# Antibody variants against a plasmid maintenance system killer protein

Target, a bacterial plasmid maintenance system killer protein (residues unprefixed): MIINFADKVTEDIFNGLDSKAARSVPQTIWRTAVRKLDMINAAAEIRDLRVPPANRLEKLKGNLSDFYSIRINDQYRIIFRWNNHNAEDVLITDYH

Starting Fv (heavy chain H:, light chain L:, each numbered sequentially): VH: QVQLQESGPGLVKPSETLSLTCTVSGFSISRYNSHWVRQAPGKGLEWLGVIKSRGGALYNTPFTSRLTISVDTSKNQFSLKLSSVTAADTAVYYCARDEALAFDHWGQGTLVTVSS VL: EIVLTQSPDFQSVTPKEKVTITCRASQSVSTILHWYQQKPDQSPKLLIKHAYTLESGIPSRFSGSGSGTDFTLTINSLEAEDAATYYCQQFFANPVTFGQGTKLEIK

All structures and effects on binding here are a prediction model's best guesses, presumably reasonable but not measured.

Step 1. L:S30D + L:A93S is predicted to bind more weakly than the starting design, which remains the current lead. L:S30 in CDR-L1 hydrogen-bonds to T93 and the D94 backbone, while the backbone of L:A93 in CDR-L3 bonds to N63. An aspartate beside D94 could be repelled, but the variant cannot be placed reliably, and neither substitution can be singled out.

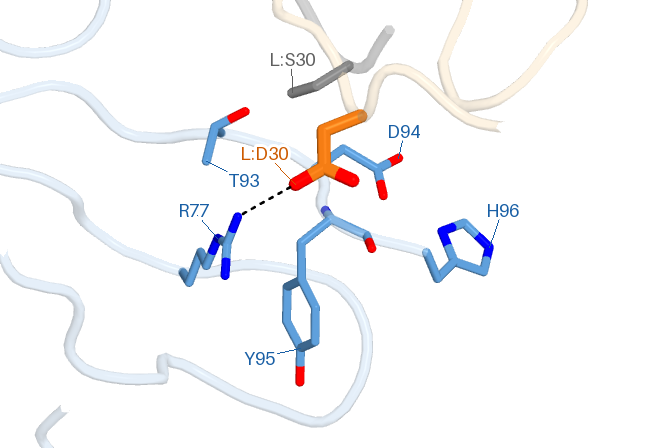
L:S30D near T93, D94 and Y95, with the old side chain gray, the new one orange and target residues blue. Only one of the repeated predictions is pictured each time, with dashes for its possible hydrogen bonds; the discussion ignores those that don't recur across predictions.

Step 2. With L:N94F + L:V96I, predicted affinity is far lower, and the pair is dropped. Both original CDR-L3 residues only graze N63. The larger replacements may crowd that target loop, though the variant's pose is too uncertain to show this.

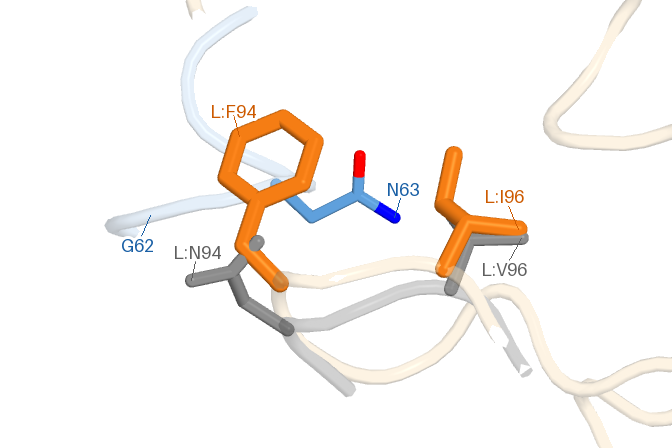
L:N94F + L:V96I beside target residues G62 and N63.

Step 3. L:F91T + L:N94D is strongly disfavored by the calculation and is set aside. It removes the L:F91 ring that rests against N63 and adds a negative charge near the same residue. Either could be costly, but no dependable model of the complex emerges to separate them.

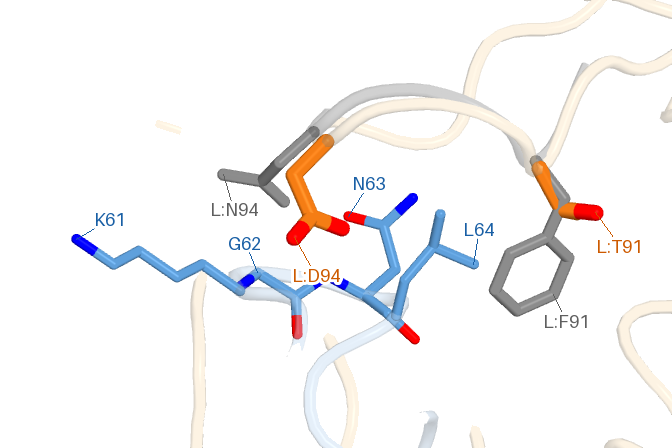
L:F91T + L:N94D, overlaid on the earlier design's pose, with target residues K61 to L64.

Step 4. L:Y52S is predicted to bind far more tightly and becomes the current lead. The CDR-L2 tyrosine lies against V9 and S24, whereas serine only brushes V9. Since the gain comes with less contact, the ring presumably fits poorly here, and a small side chain may let the surrounding interface settle.

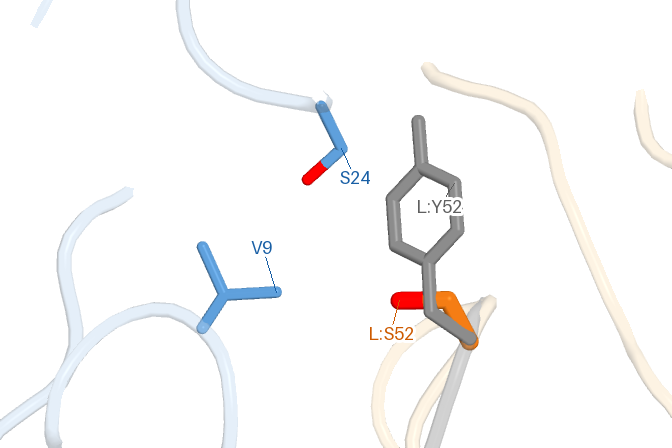
L:Y52S with target residues V9 and S24.

Step 5. H:L101V + L:S30T is predicted to diminish binding, so the current lead stands. In CDR-H3, H:L101 contacts both L64 and F67, but the shorter valine reaches only F67. L:T30 trades the serine's hydrogen bond to the D94 backbone for one to T93, and sits against T93, D94 and Y95. The lost hydrophobic contact may outweigh that added packing, although neither substitution is tested alone.

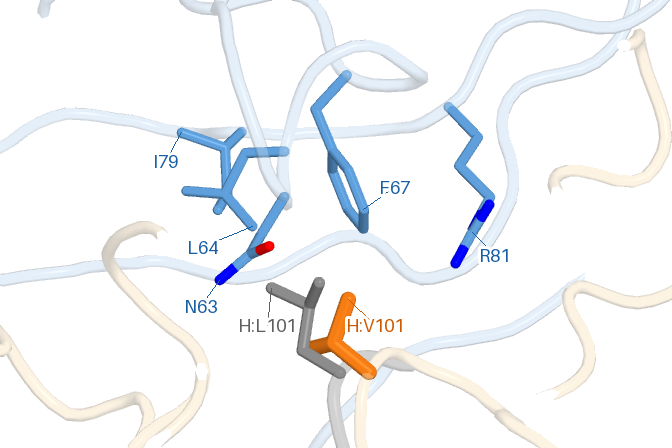
H:L101V among target residues L64, F67 and I79.

Step 6. Predicted affinity is higher with L:F91T + L:N94S, and both are carried forward. Aromatic packing on N63 gives way to a hydrogen bond from the L:T91 backbone, and L:S94 bonds to the N63 backbone. Elsewhere, H:K52 loses its bond to the G62 backbone, and the L:A93 backbone loses its bond to N63. Small polar residues plausibly suit this loop. Step 3 also includes L:F91T, so the different result could reflect serine rather than aspartate at L:94, the presence of L:S52, or both.

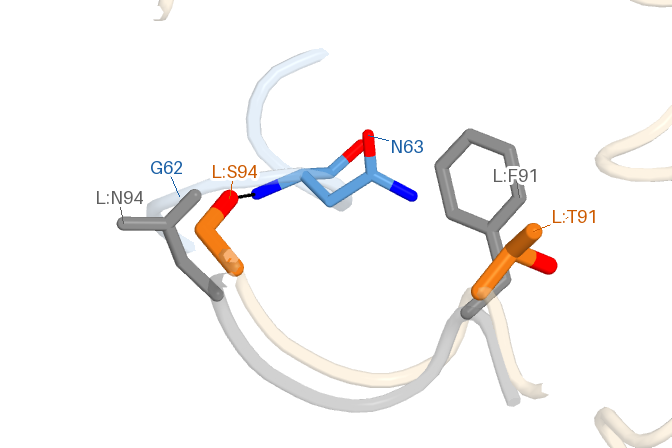
L:F91T + L:N94S next to target residues G62 and N63.

Step 7. The framework substitution L:K49L is predicted to bind much more weakly and is not kept. Lysine and leucine alike make only marginal contact with A6. L:S30 gains a hydrogen bond to T93, while L:S94 loses its bond to the N63 backbone. These shifts do not explain so large a drop. The lysine may support CDR-L2 or complement the acidic target surface.

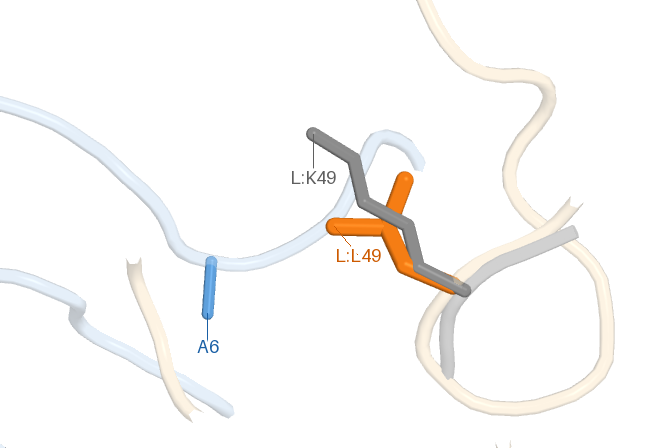
L:K49L alongside target residue A6.

Step 8. The calculation favors H:R54S + H:D98E, which joins the current lead. In CDR-H2, the arginine's hydrogen bond to the W82 backbone disappears, leaving a serine that lightly touches D66. In CDR-H3, H:D98 skims R81, while its glutamate replacement sits near the like charge of D66. The bond from L:S94 to the N63 backbone is also lost. The contacts do not account for the improvement, though shedding a bulky arginine might ease the fit.

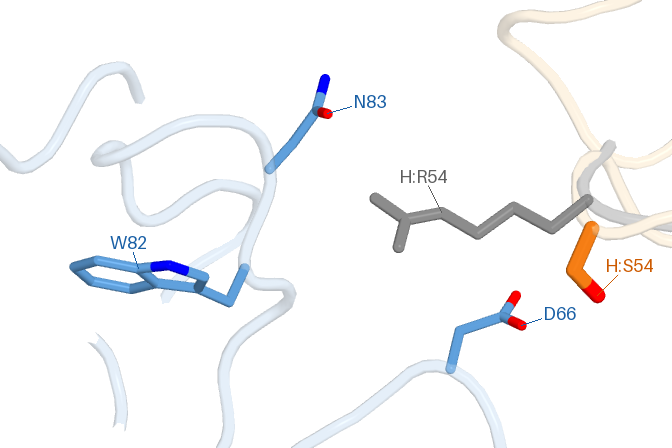
H:R54S with target residues D66, W82 and N83.

Step 9. H:L101W + L:H50L is predicted to diminish binding sharply and is discarded. Two packing sites change together: H:L101 against L64 and F67, and L:H50 against A6, D7 and L91. Tryptophan may overfill the first, and leucine may match the partly polar second site poorly. Without a trustworthy pose, both ideas remain conjecture.

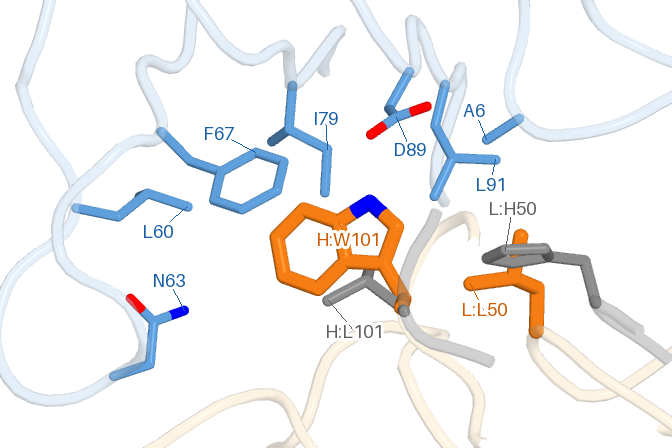
H:L101W + L:H50L amid target residues A6, F67, D89 and L91.

Step 10. For H:A100K + L:S94G, predicted affinity is lower, and the current lead is retained. Lysine keeps the alanine's contacts with A6 and D89, adds packing on F5 and hydrogen-bonds to the F5 backbone. H:E98 is also no longer close to D66, and glycine, like serine, just grazes N63. None of this looks harmful. The cost may lie in partly burying a charged side chain or in loosening CDR-L3 with glycine.

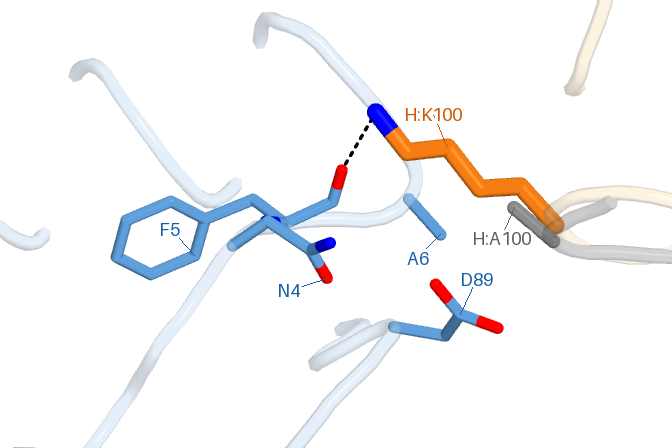
H:A100K near target residues F5, A6 and D89.

Step 11. H:G55E + L:F92S leaves predicted affinity about the same and is not adopted. Where glycine has no consistent contact, H:E55 forms a salt bridge with K59. H:K52 also gains packing on N63 and a hydrogen bond to S65. However, the L:F92 ring that covers L64 and Y95 becomes a serine that scarcely reaches L64. The polar gains may cancel the hydrophobic loss.

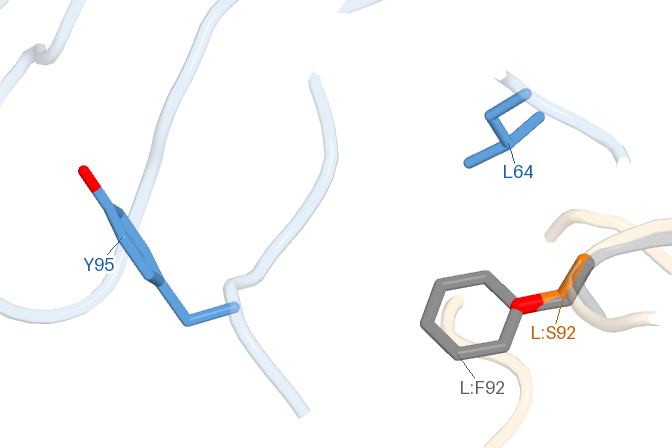
L:F92S with target residues L64 and Y95.

Step 12. The calculation is essentially indifferent to H:L58I + L:T91S, so the current lead stays. H:L58 has glancing contacts with G62 and N63, and isoleucine retains the one with G62. The hydrogen bond from L:91 to N63 persists, probably because it uses the binder's backbone and does not need the threonine methyl group.

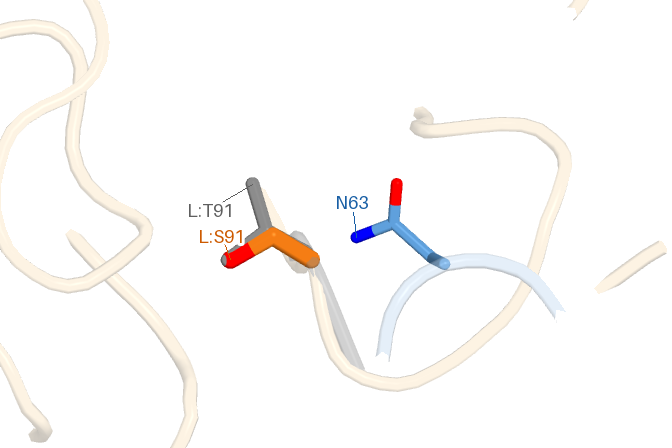
L:T91S beside target residue N63.

Step 13. Predicted affinity is far lower with L:H50W, which is rejected. Tryptophan keeps the histidine's contacts with A6 and L91, loses D7 and extends to F67 and D89. Meanwhile, H:A100 loses its packing on A6 and D89, and L:S30 its bond to the D94 backbone. The larger ring appears to make its own contacts at the expense of its neighbors.

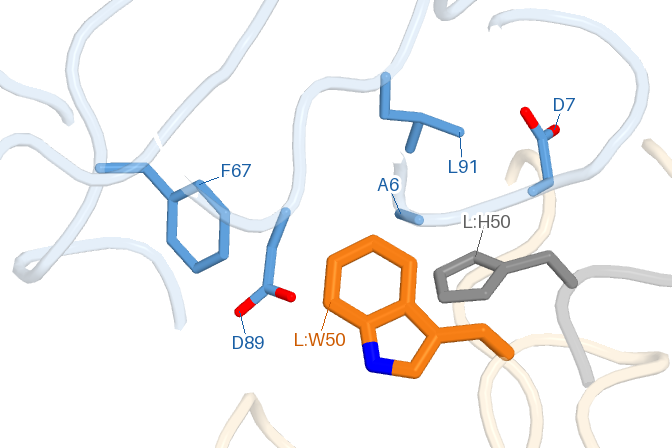
L:H50W among target residues A6, D7, F67, D89 and L91.

Step 14. H:S53N is predicted to bind about as tightly as the current lead and is not carried forward. Serine touches R81 only lightly, and asparagine adds an equally faint contact with D66. Neither seems to contribute much to the interface.

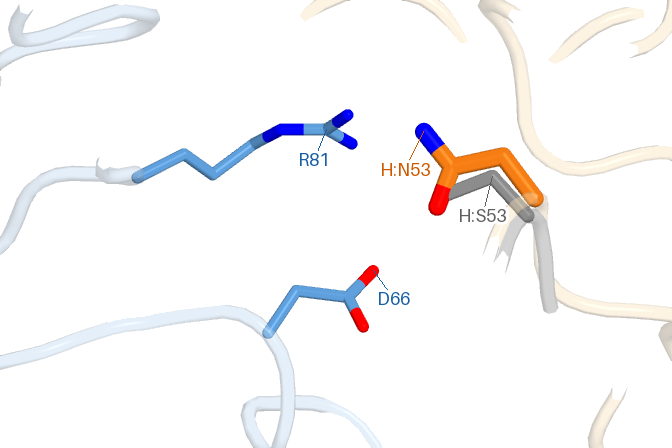
H:S53N with target residues D66 and R81.

Step 15. With H:S54N, predicted binding is essentially unchanged, and the current lead holds. Serine's slight contact with D66 goes, and asparagine finds no steady partner. This position apparently tolerates either small polar residue.

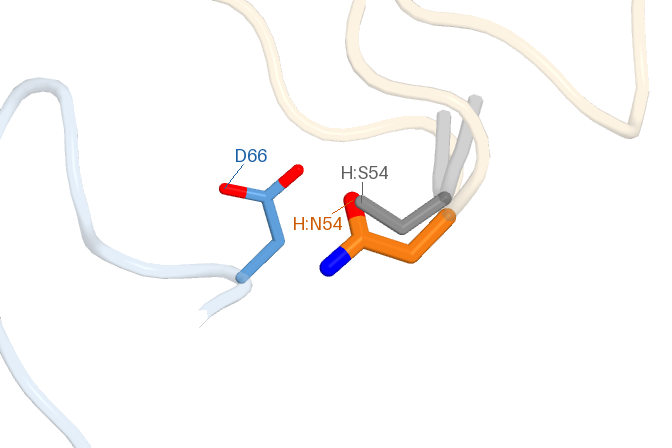
H:S54N and target residue D66.

The best design overall carries L:Y52S + L:F91T + L:N94S + H:R54S + H:D98E. It has a confidently modelled interface and is predicted to bind far more tightly than the start.

Final Fv: VH: QVQLQESGPGLVKPSETLSLTCTVSGFSISRYNSHWVRQAPGKGLEWLGVIKSSGGALYNTPFTSRLTISVDTSKNQFSLKLSSVTAADTAVYYCAREEALAFDHWGQGTLVTVSS VL: EIVLTQSPDFQSVTPKEKVTITCRASQSVSTILHWYQQKPDQSPKLLIKHASTLESGIPSRFSGSGSGTDFTLTINSLEAEDAATYYCQQTFASPVTFGQGTKLEIK

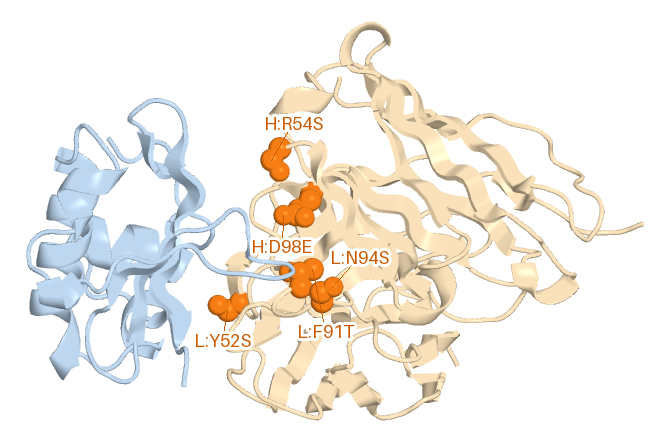
The whole final complex, with the target pale blue, the binder pale orange and side chains that differ from the start as orange spheres.

For this target, the predictions favor packing residues of closely matched size: leucine at H:101 against L64 and F67, alanine at H:100 against A6 and D89, and histidine at L:50 against A6, D7 and L91. L:I32 adds hydrophobic contact with L91, and the L:F92 ring covers L64 and Y95.

Around these, the modelled interface is polar. Basic H:R31 and H:K52 form salt bridges with E88 and D66 respectively, and H:N33 also bonds to D66. H:K52 and the L:91 backbone hold N63, while L:S30 and L:T53 bond to the backbones of D94 and K8.

The clearest preferences, each from a single substitution, are serine over tyrosine at L:52, histidine over tryptophan at L:50 and lysine over leucine at L:49. Paired substitutions suggest, less firmly, using small polar residues at L:91, L:94 and H:54. They also argue against aspartate at L:30, bulk or negative charge at L:94, lysine at H:100 and resizing H:L101. Added contacts alone are a poor guide to higher predicted affinity.